Biochemist: The target is diphthamide biosynthesis protein 3, from Dikarya: MPVSYYDEIELEDMSYDEEKDLFHYPCPCGDRFEITRSQLKDAEDVARCPSCSLIIRVVFDPIDFEDDDEPPRNTVDTSSNSVVAAAA

The starting binder is: SNLKLVVAMLLRRLAKKLGGDDAEEALRLAKEFLEKGDEETYRRVKRFAEKVKEKKLARYVAEMAEQYWRKVEAAR

Structure prediction before any mutation:
């Protein structure tokens, strides 16, 4: 079924939350639309508000994530992502 | 950190909007930032962002690079 987007925005219109690894945008309900970096890598382009049923479409190109190869998930980054040895 | 990945992704997005020699530089910066993430590459990203026409996306790139670099400095 087609969906009715509240708005359509570019990725650079969103803010990035490093702690949660997600992008967000203000929702008229007072909360925020959210979409994770993982969802974007999977070519999902719908950011959802956790408090209401509104959604927005995020304009971006999934191919921009194609060089995001990296080792298993790590805890806290320092310079050059080398806190855990490069092989880790 | 995921900030390095975000900066690189945004630089690739920026490259597609710029085209030409600027696109090639943006792609090179994306690779180098992921590989090194050192002060030199950080400063090059900042300077590149200041010169290009895509001001909104370039500002976003610079903001993410600054957040990354602040974490690097705090960890030292």

All structures and binding outcomes here are computed, not measured.

The first trial combines L3K and L34I. Binder L3 rests against target Y16 and E18, while L34 has no lasting contact. Does the variant gain or lose predicted affinity?

Structural biologist: It loses a great deal, and no reliable complex emerges. Lysine may suit the Y16 ring less well than leucine, but L34I could also contribute.

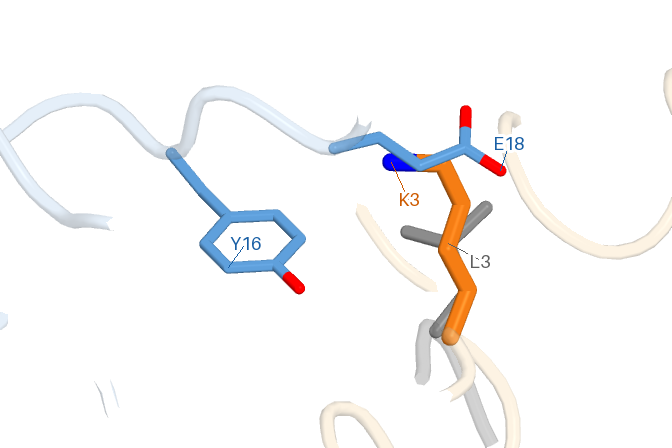
L3K overlaid on the earlier pose near target Y16 and E18, with the old side chain gray, the new one orange and target residues blue. Throughout, dashed lines are the polar contacts of just the one model drawn; the discussion ignores those that don't recur across predictions.

Biochemist: Binder M9 lies against target L11, D64 and F65; binder Y68 makes no steady contact. Do M9F and Y68S favour binding or disfavour it?

Structural biologist: They are predicted to disfavour it strongly, leaving the binding mode uncertain. A rigid ring may not fit where flexible methionine does, and losing Y68 might disturb the binder's fold.

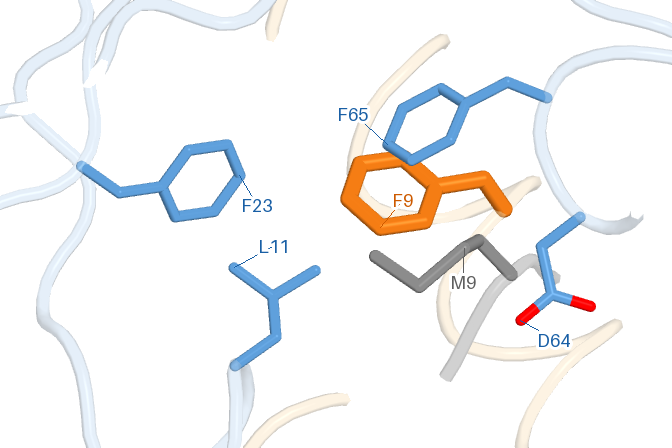
M9F with target L11, F23, D64 and F65.

Biochemist: Binder L5 touches target R37, D68 and E70, whereas K36 stays off the target. With L5D and K36R, should we expect to keep, gain or lose binding?

Structural biologist: A gain is likely, so both substitutions enter the running best. D5 only grazes target R37, and R36 makes no steady contact. Binder M9 now reaches target F23, and binder Q67 hydrogen-bonds to target E18, although the salt bridges from binder R12 to D68 and K56 to E10 go. Leucine may have been ill suited to such charged surroundings, but neither substitution is tested alone.

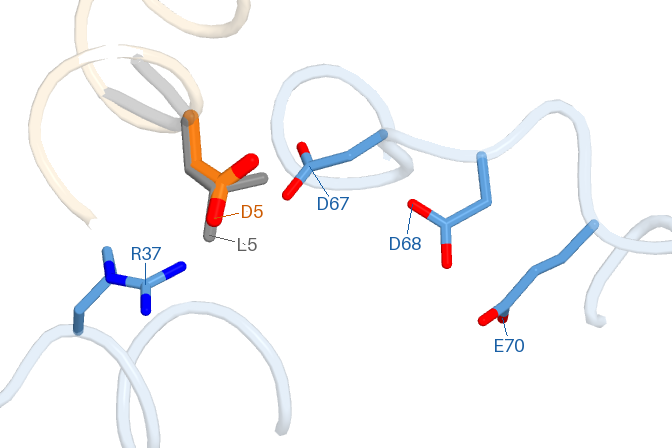
L5D with target R37, D67, D68 and E70.

Biochemist: Next are L3I and M9I. Binder L3 meets target Y16 and E18, and M9 meets target L11, F23, D64 and F65. Favourable or unfavourable?

Structural biologist: Unfavourable, by prediction. I3 loses Y16, while I9 gives up L11 and F23 and picks up target R37. Isoleucine branches close to the backbone and probably cannot reach these hydrophobic partners as well.

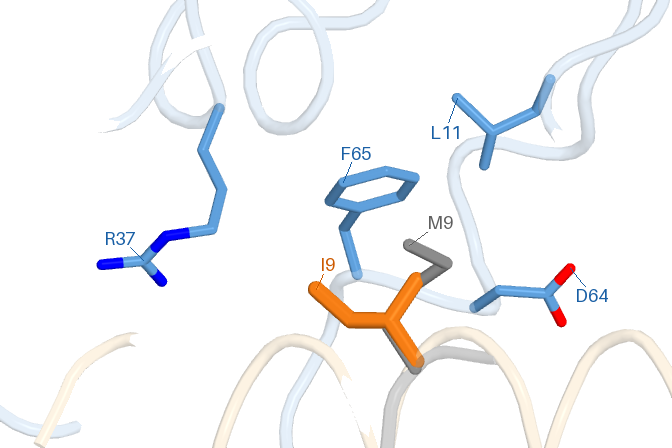
M9I with target L11, R37, D64 and F65, the old binder overlaid on the new pose.

Biochemist: Binder S1 brushes target E18, and L3 sits against Y16 and E18. Is binding lower or higher than the running best after S1L and L3M?

Structural biologist: Much lower, as modelled. L1 finds no partner, while M3 keeps leucine's. Binder M9 loses target F23, and hydrogen bonds from binder Y60 and Q67 disappear. The local contacts do not explain so large a drop.

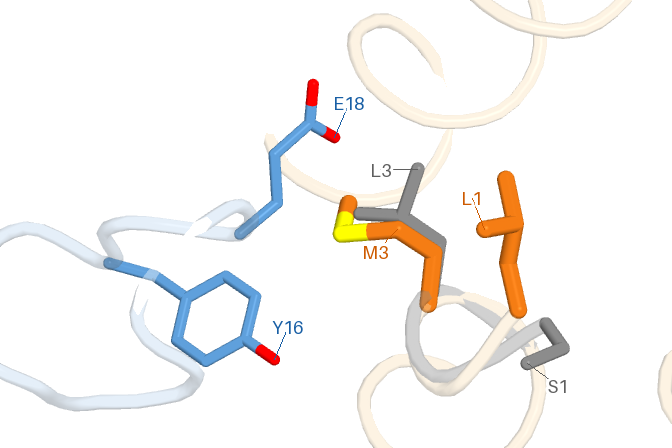
L3M and S1L with target Y16 and E18.

Biochemist: Binder R13 forms a salt bridge with target E12 and a hydrogen bond to the V59 backbone; binder M64 leans on target Y16. Do R13Y and M64L improve binding?

Structural biologist: No, predicted binding worsens, and the pose shifts. Y13 hydrogen-bonds to the target's D61 backbone and lies against D61, D64 and F65, while L64 scarcely reaches Y16. The new contacts apparently do not compensate for losing the charge pair and the hold on Y16.

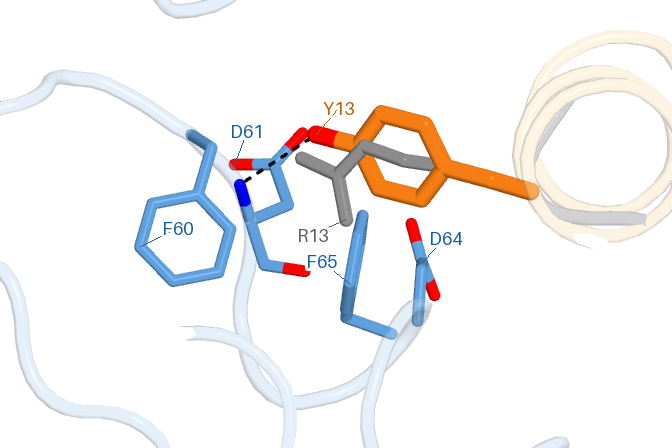
R13Y with target F60, D61, D64 and F65, the old binder overlaid on the new pose.

Biochemist: Now L3F and R13Q, replacing the binder's contact with target Y16 and E18 and its link to E12 and V59. Is affinity gained or lost?

Structural biologist: Much of the predicted affinity is lost. F3 keeps both partners, but Q13 moves to target D64, making a backbone hydrogen bond. Neutral glutamine cannot form the E12 salt bridge, which again suggests that charge matters here.

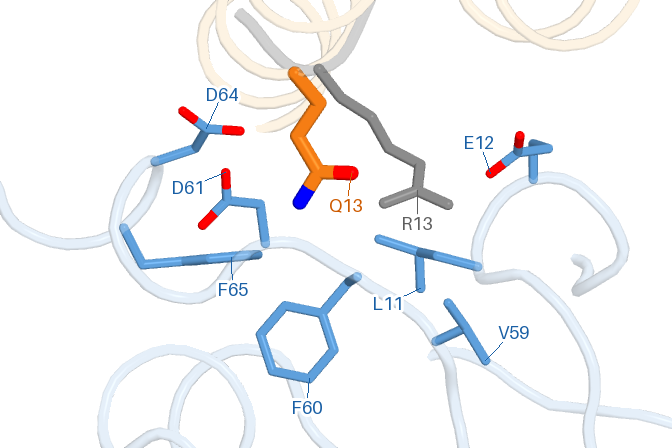
R13Q with target E12, V59 and D64 among the surrounding residues.

Biochemist: In the running best, binder R12 hydrogen-bonds to the backbone of target D64 and E66 and pairs with D67. Does R12M, with L3M beside target Y16 and E18, favour binding?

Structural biologist: The pair strongly disfavours it in the prediction. M3 retains its partners, but M12 has none. Methionine offers neither charge nor hydrogen-bond donors to this acidic loop, although L3M also appeared in an earlier large loss.

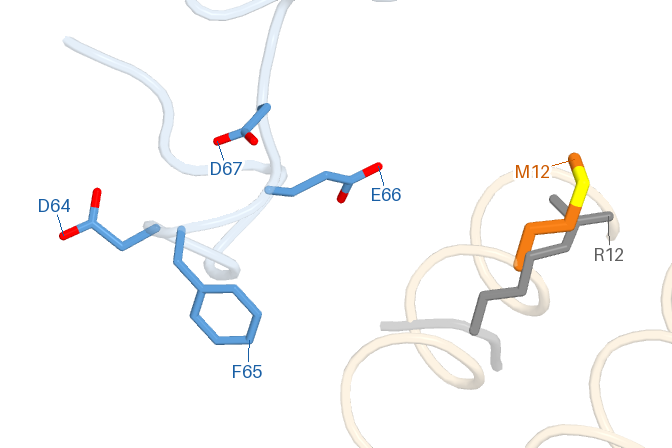
R12M with target D64, F65, E66 and D67.

Biochemist: L3I and R13E again alter the binder residues facing target Y16 and E18, and E12 and V59. Is binding expected to hold, rise or fall?

Structural biologist: It is likely to fall steeply, with no dependable pose. Glutamate would probably repel target E12, which arginine attracted, and L3I may add to the cost.

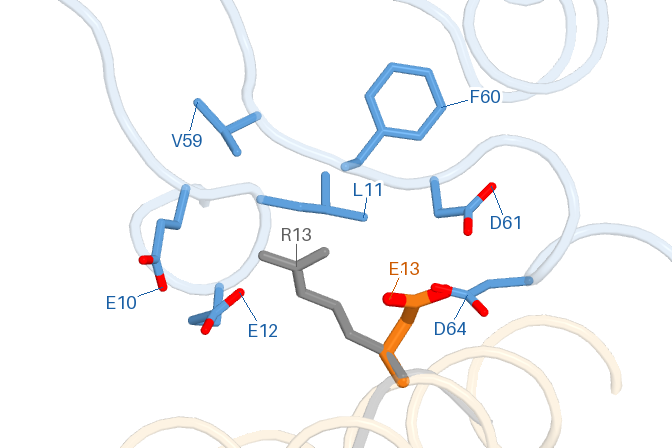
R13E overlaid on the earlier pose near target E10, E12, V59, D61 and D64.

Biochemist: Binder L34 just skims target D67, and L57 rests against target E12. Are L34E and L57I favourable or unfavourable?

Structural biologist: Very unfavourable, as computed. E34 makes no steady contact, I57 still touches E12, and binder R12, Y60 and Q67 lose hydrogen bonds. Added negative charge near the acidic loop, or a side chain less suited to a helix, might unsettle the fit.

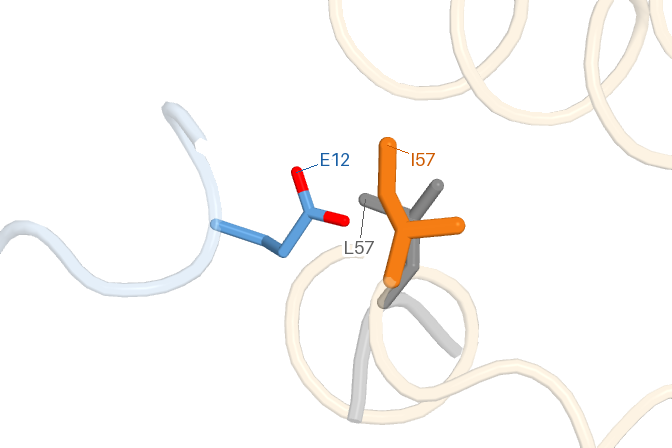
L57I with target E12.

Biochemist: Binder D5 grazes target R37, and M64 contacts target Y16. Is binding lower or higher after D5T and M64R?

Structural biologist: Far lower by prediction, and the binder cannot be placed with confidence. Arginine may fit against Y16 less well than methionine, and threonine may weaken the binder's first helix.

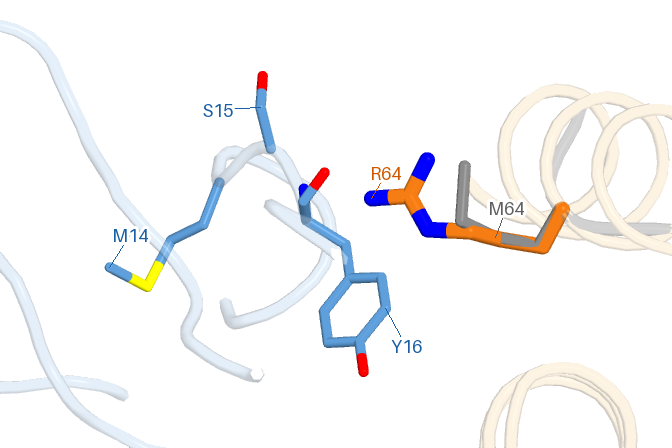
M64R overlaid on the earlier pose near target M14, S15 and Y16.

Biochemist: Binder Q67 hydrogen-bonds to target E18, while D5 has only its light touch on R37. Do D5N and Q67E make it bind better?

Structural biologist: No, modelled binding is worse. N5 settles against target D68, and E67 puts a negative charge beside target E18. That repulsion is a plausible cause.

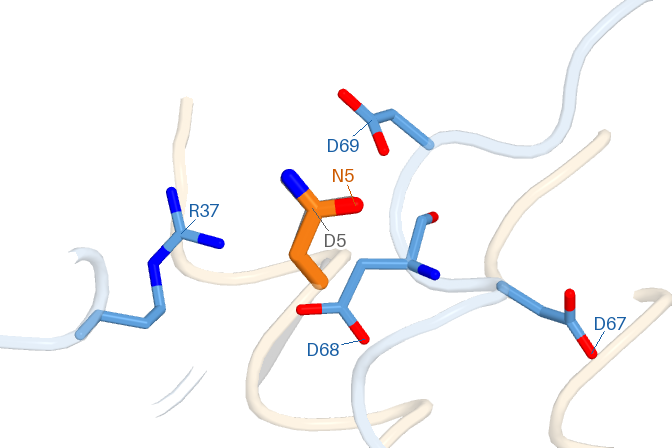
D5N with target R37, D67, D68 and D69.

Biochemist: Binder Y60 lies against target E12 and M14 and hydrogen-bonds to the M14 and Y16 backbone; L3 also touches Y16, along with E18. Do L3P and Y60R gain or lose affinity?

Structural biologist: They lose heavily in the prediction, with no trustworthy complex. Proline may distort the start of the first helix, and arginine removes an aromatic ring from the interface.

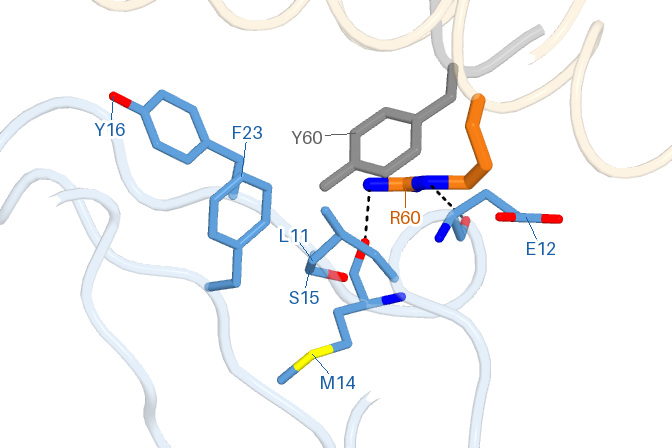
Y60R with target L11, E12, M14, S15, Y16 and F23.

Biochemist: Now K31Y and Y60F. Binder K31 has no steady partner, and Y60 has those contacts with target E12, M14 and Y16. Does this favour or disfavour binding?

Structural biologist: It is predicted to favour it, and both substitutions join the running best. Y31, on the second helix, lies along target E70, P71 and P72; aromatic rings often stack well on proline. F60 gives up the hydrogen bonds but nestles against target E12, S15, Y16 and F23. The hydroxyl therefore seems dispensable, though the credit cannot be divided.

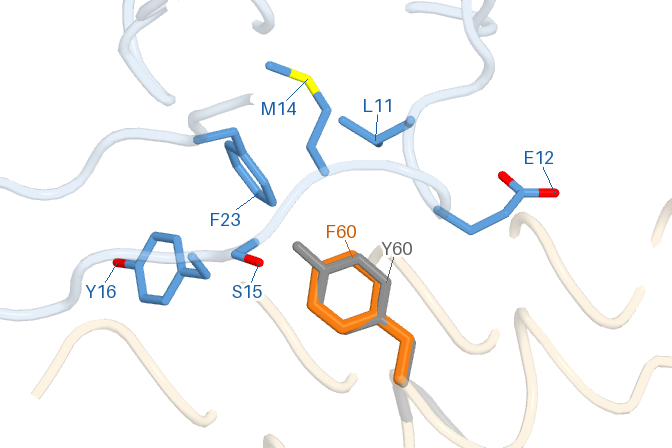
Y60F with target E12, M14, S15, Y16 and F23, the old binder overlaid on the new pose.

Biochemist: Binder R12 holds the target's D64 backbone and D67, while R28 brushes target P72 and N74. With R12T and R28I, is binding kept, gained or lost?

Structural biologist: A large loss is likely. Neither new residue keeps a steady contact. Threonine is probably too short to reach the acidic loop, and both substitutions remove positive charge.

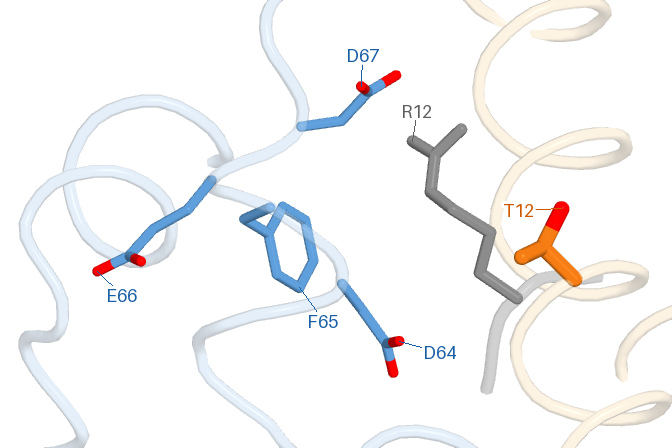
R12T with target D64, F65, E66 and D67.

Biochemist: Binder L57 contacts target E12, and V72 has no lasting partner. Are L57Q and V72T favourable or unfavourable?

Structural biologist: Strongly unfavourable, as modelled, even though Q57 keeps E12 and adds a hydrogen bond to target E10. T72 stays off the target, and binder N2 loses its hydrogen bond to target D21. The contacts offer no clear explanation; the two polar residues might weaken the binder's own packing.

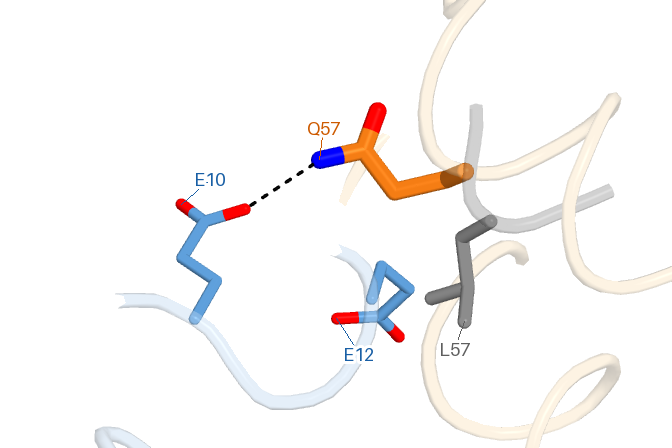
L57Q with target E10 and E12.

Biochemist: Binder N2 hydrogen-bonds to target D21 and R37, and R12 engages D64 and D67. Is binding lower or higher after N2I and R12Y?

Structural biologist: Much lower by prediction, with no credible pose. Isoleucine's side chain cannot make hydrogen bonds and tyrosine cannot form the salt bridge, so two polar anchors are probably lost together.

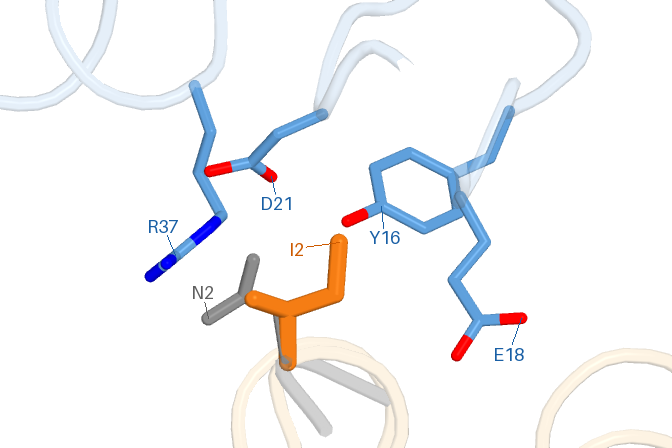
N2I overlaid on the earlier pose near target Y16, E18, D21 and R37.

Biochemist: Which design is best overall?

Structural biologist: The one carrying L5D, K31Y, K36R and Y60F, which has a confidently modelled interface and is predicted to bind better than the start: SNLKDVVAMLLRRLAKKLGGDDAEEALRLAYEFLERGDEETYRRVKRFAEKVKEKKLARFVAEMAEQYWRKVEAAR

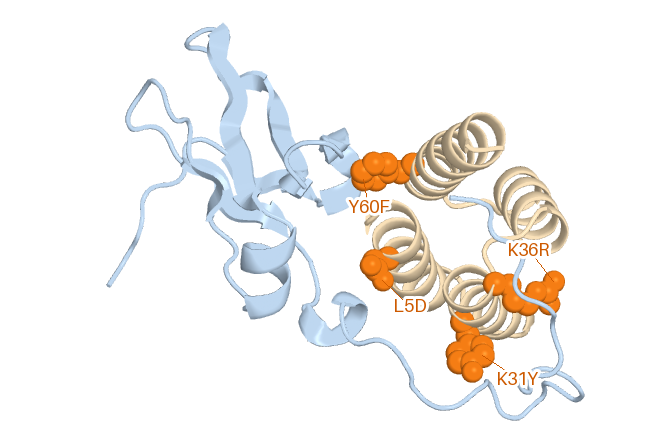
The final complex, with the target pale blue, the binder pale orange and side chains that differ from the start as orange spheres.

Biochemist: What does this target want from a binder?

Structural biologist: The predictions favour hydrophobic contacts bordered by positive charge. Binder L3, V6, F60 and M64 gather around target Y16, flexible M9 reaches target L11, F23 and F65, and L57 rests on target E12. Binder R12 and K16 meet the acidic loop from D61 to D67, R13 and K17 pair with target E12, and K56 and K71 pair with target D13 and E18. Binder N2 supplies hydrogen bonds to target D21 and R37, and aromatic Y31 covers target P71 and P72.

They argue against replacing binder L3, M9, L57, M64 or the arginines at 12 and 13, and against placing acids opposite target E12 or E18. Binder D5 is tolerated despite lying near target D67. Every trial changes two residues, so each single-position preference remains an inference.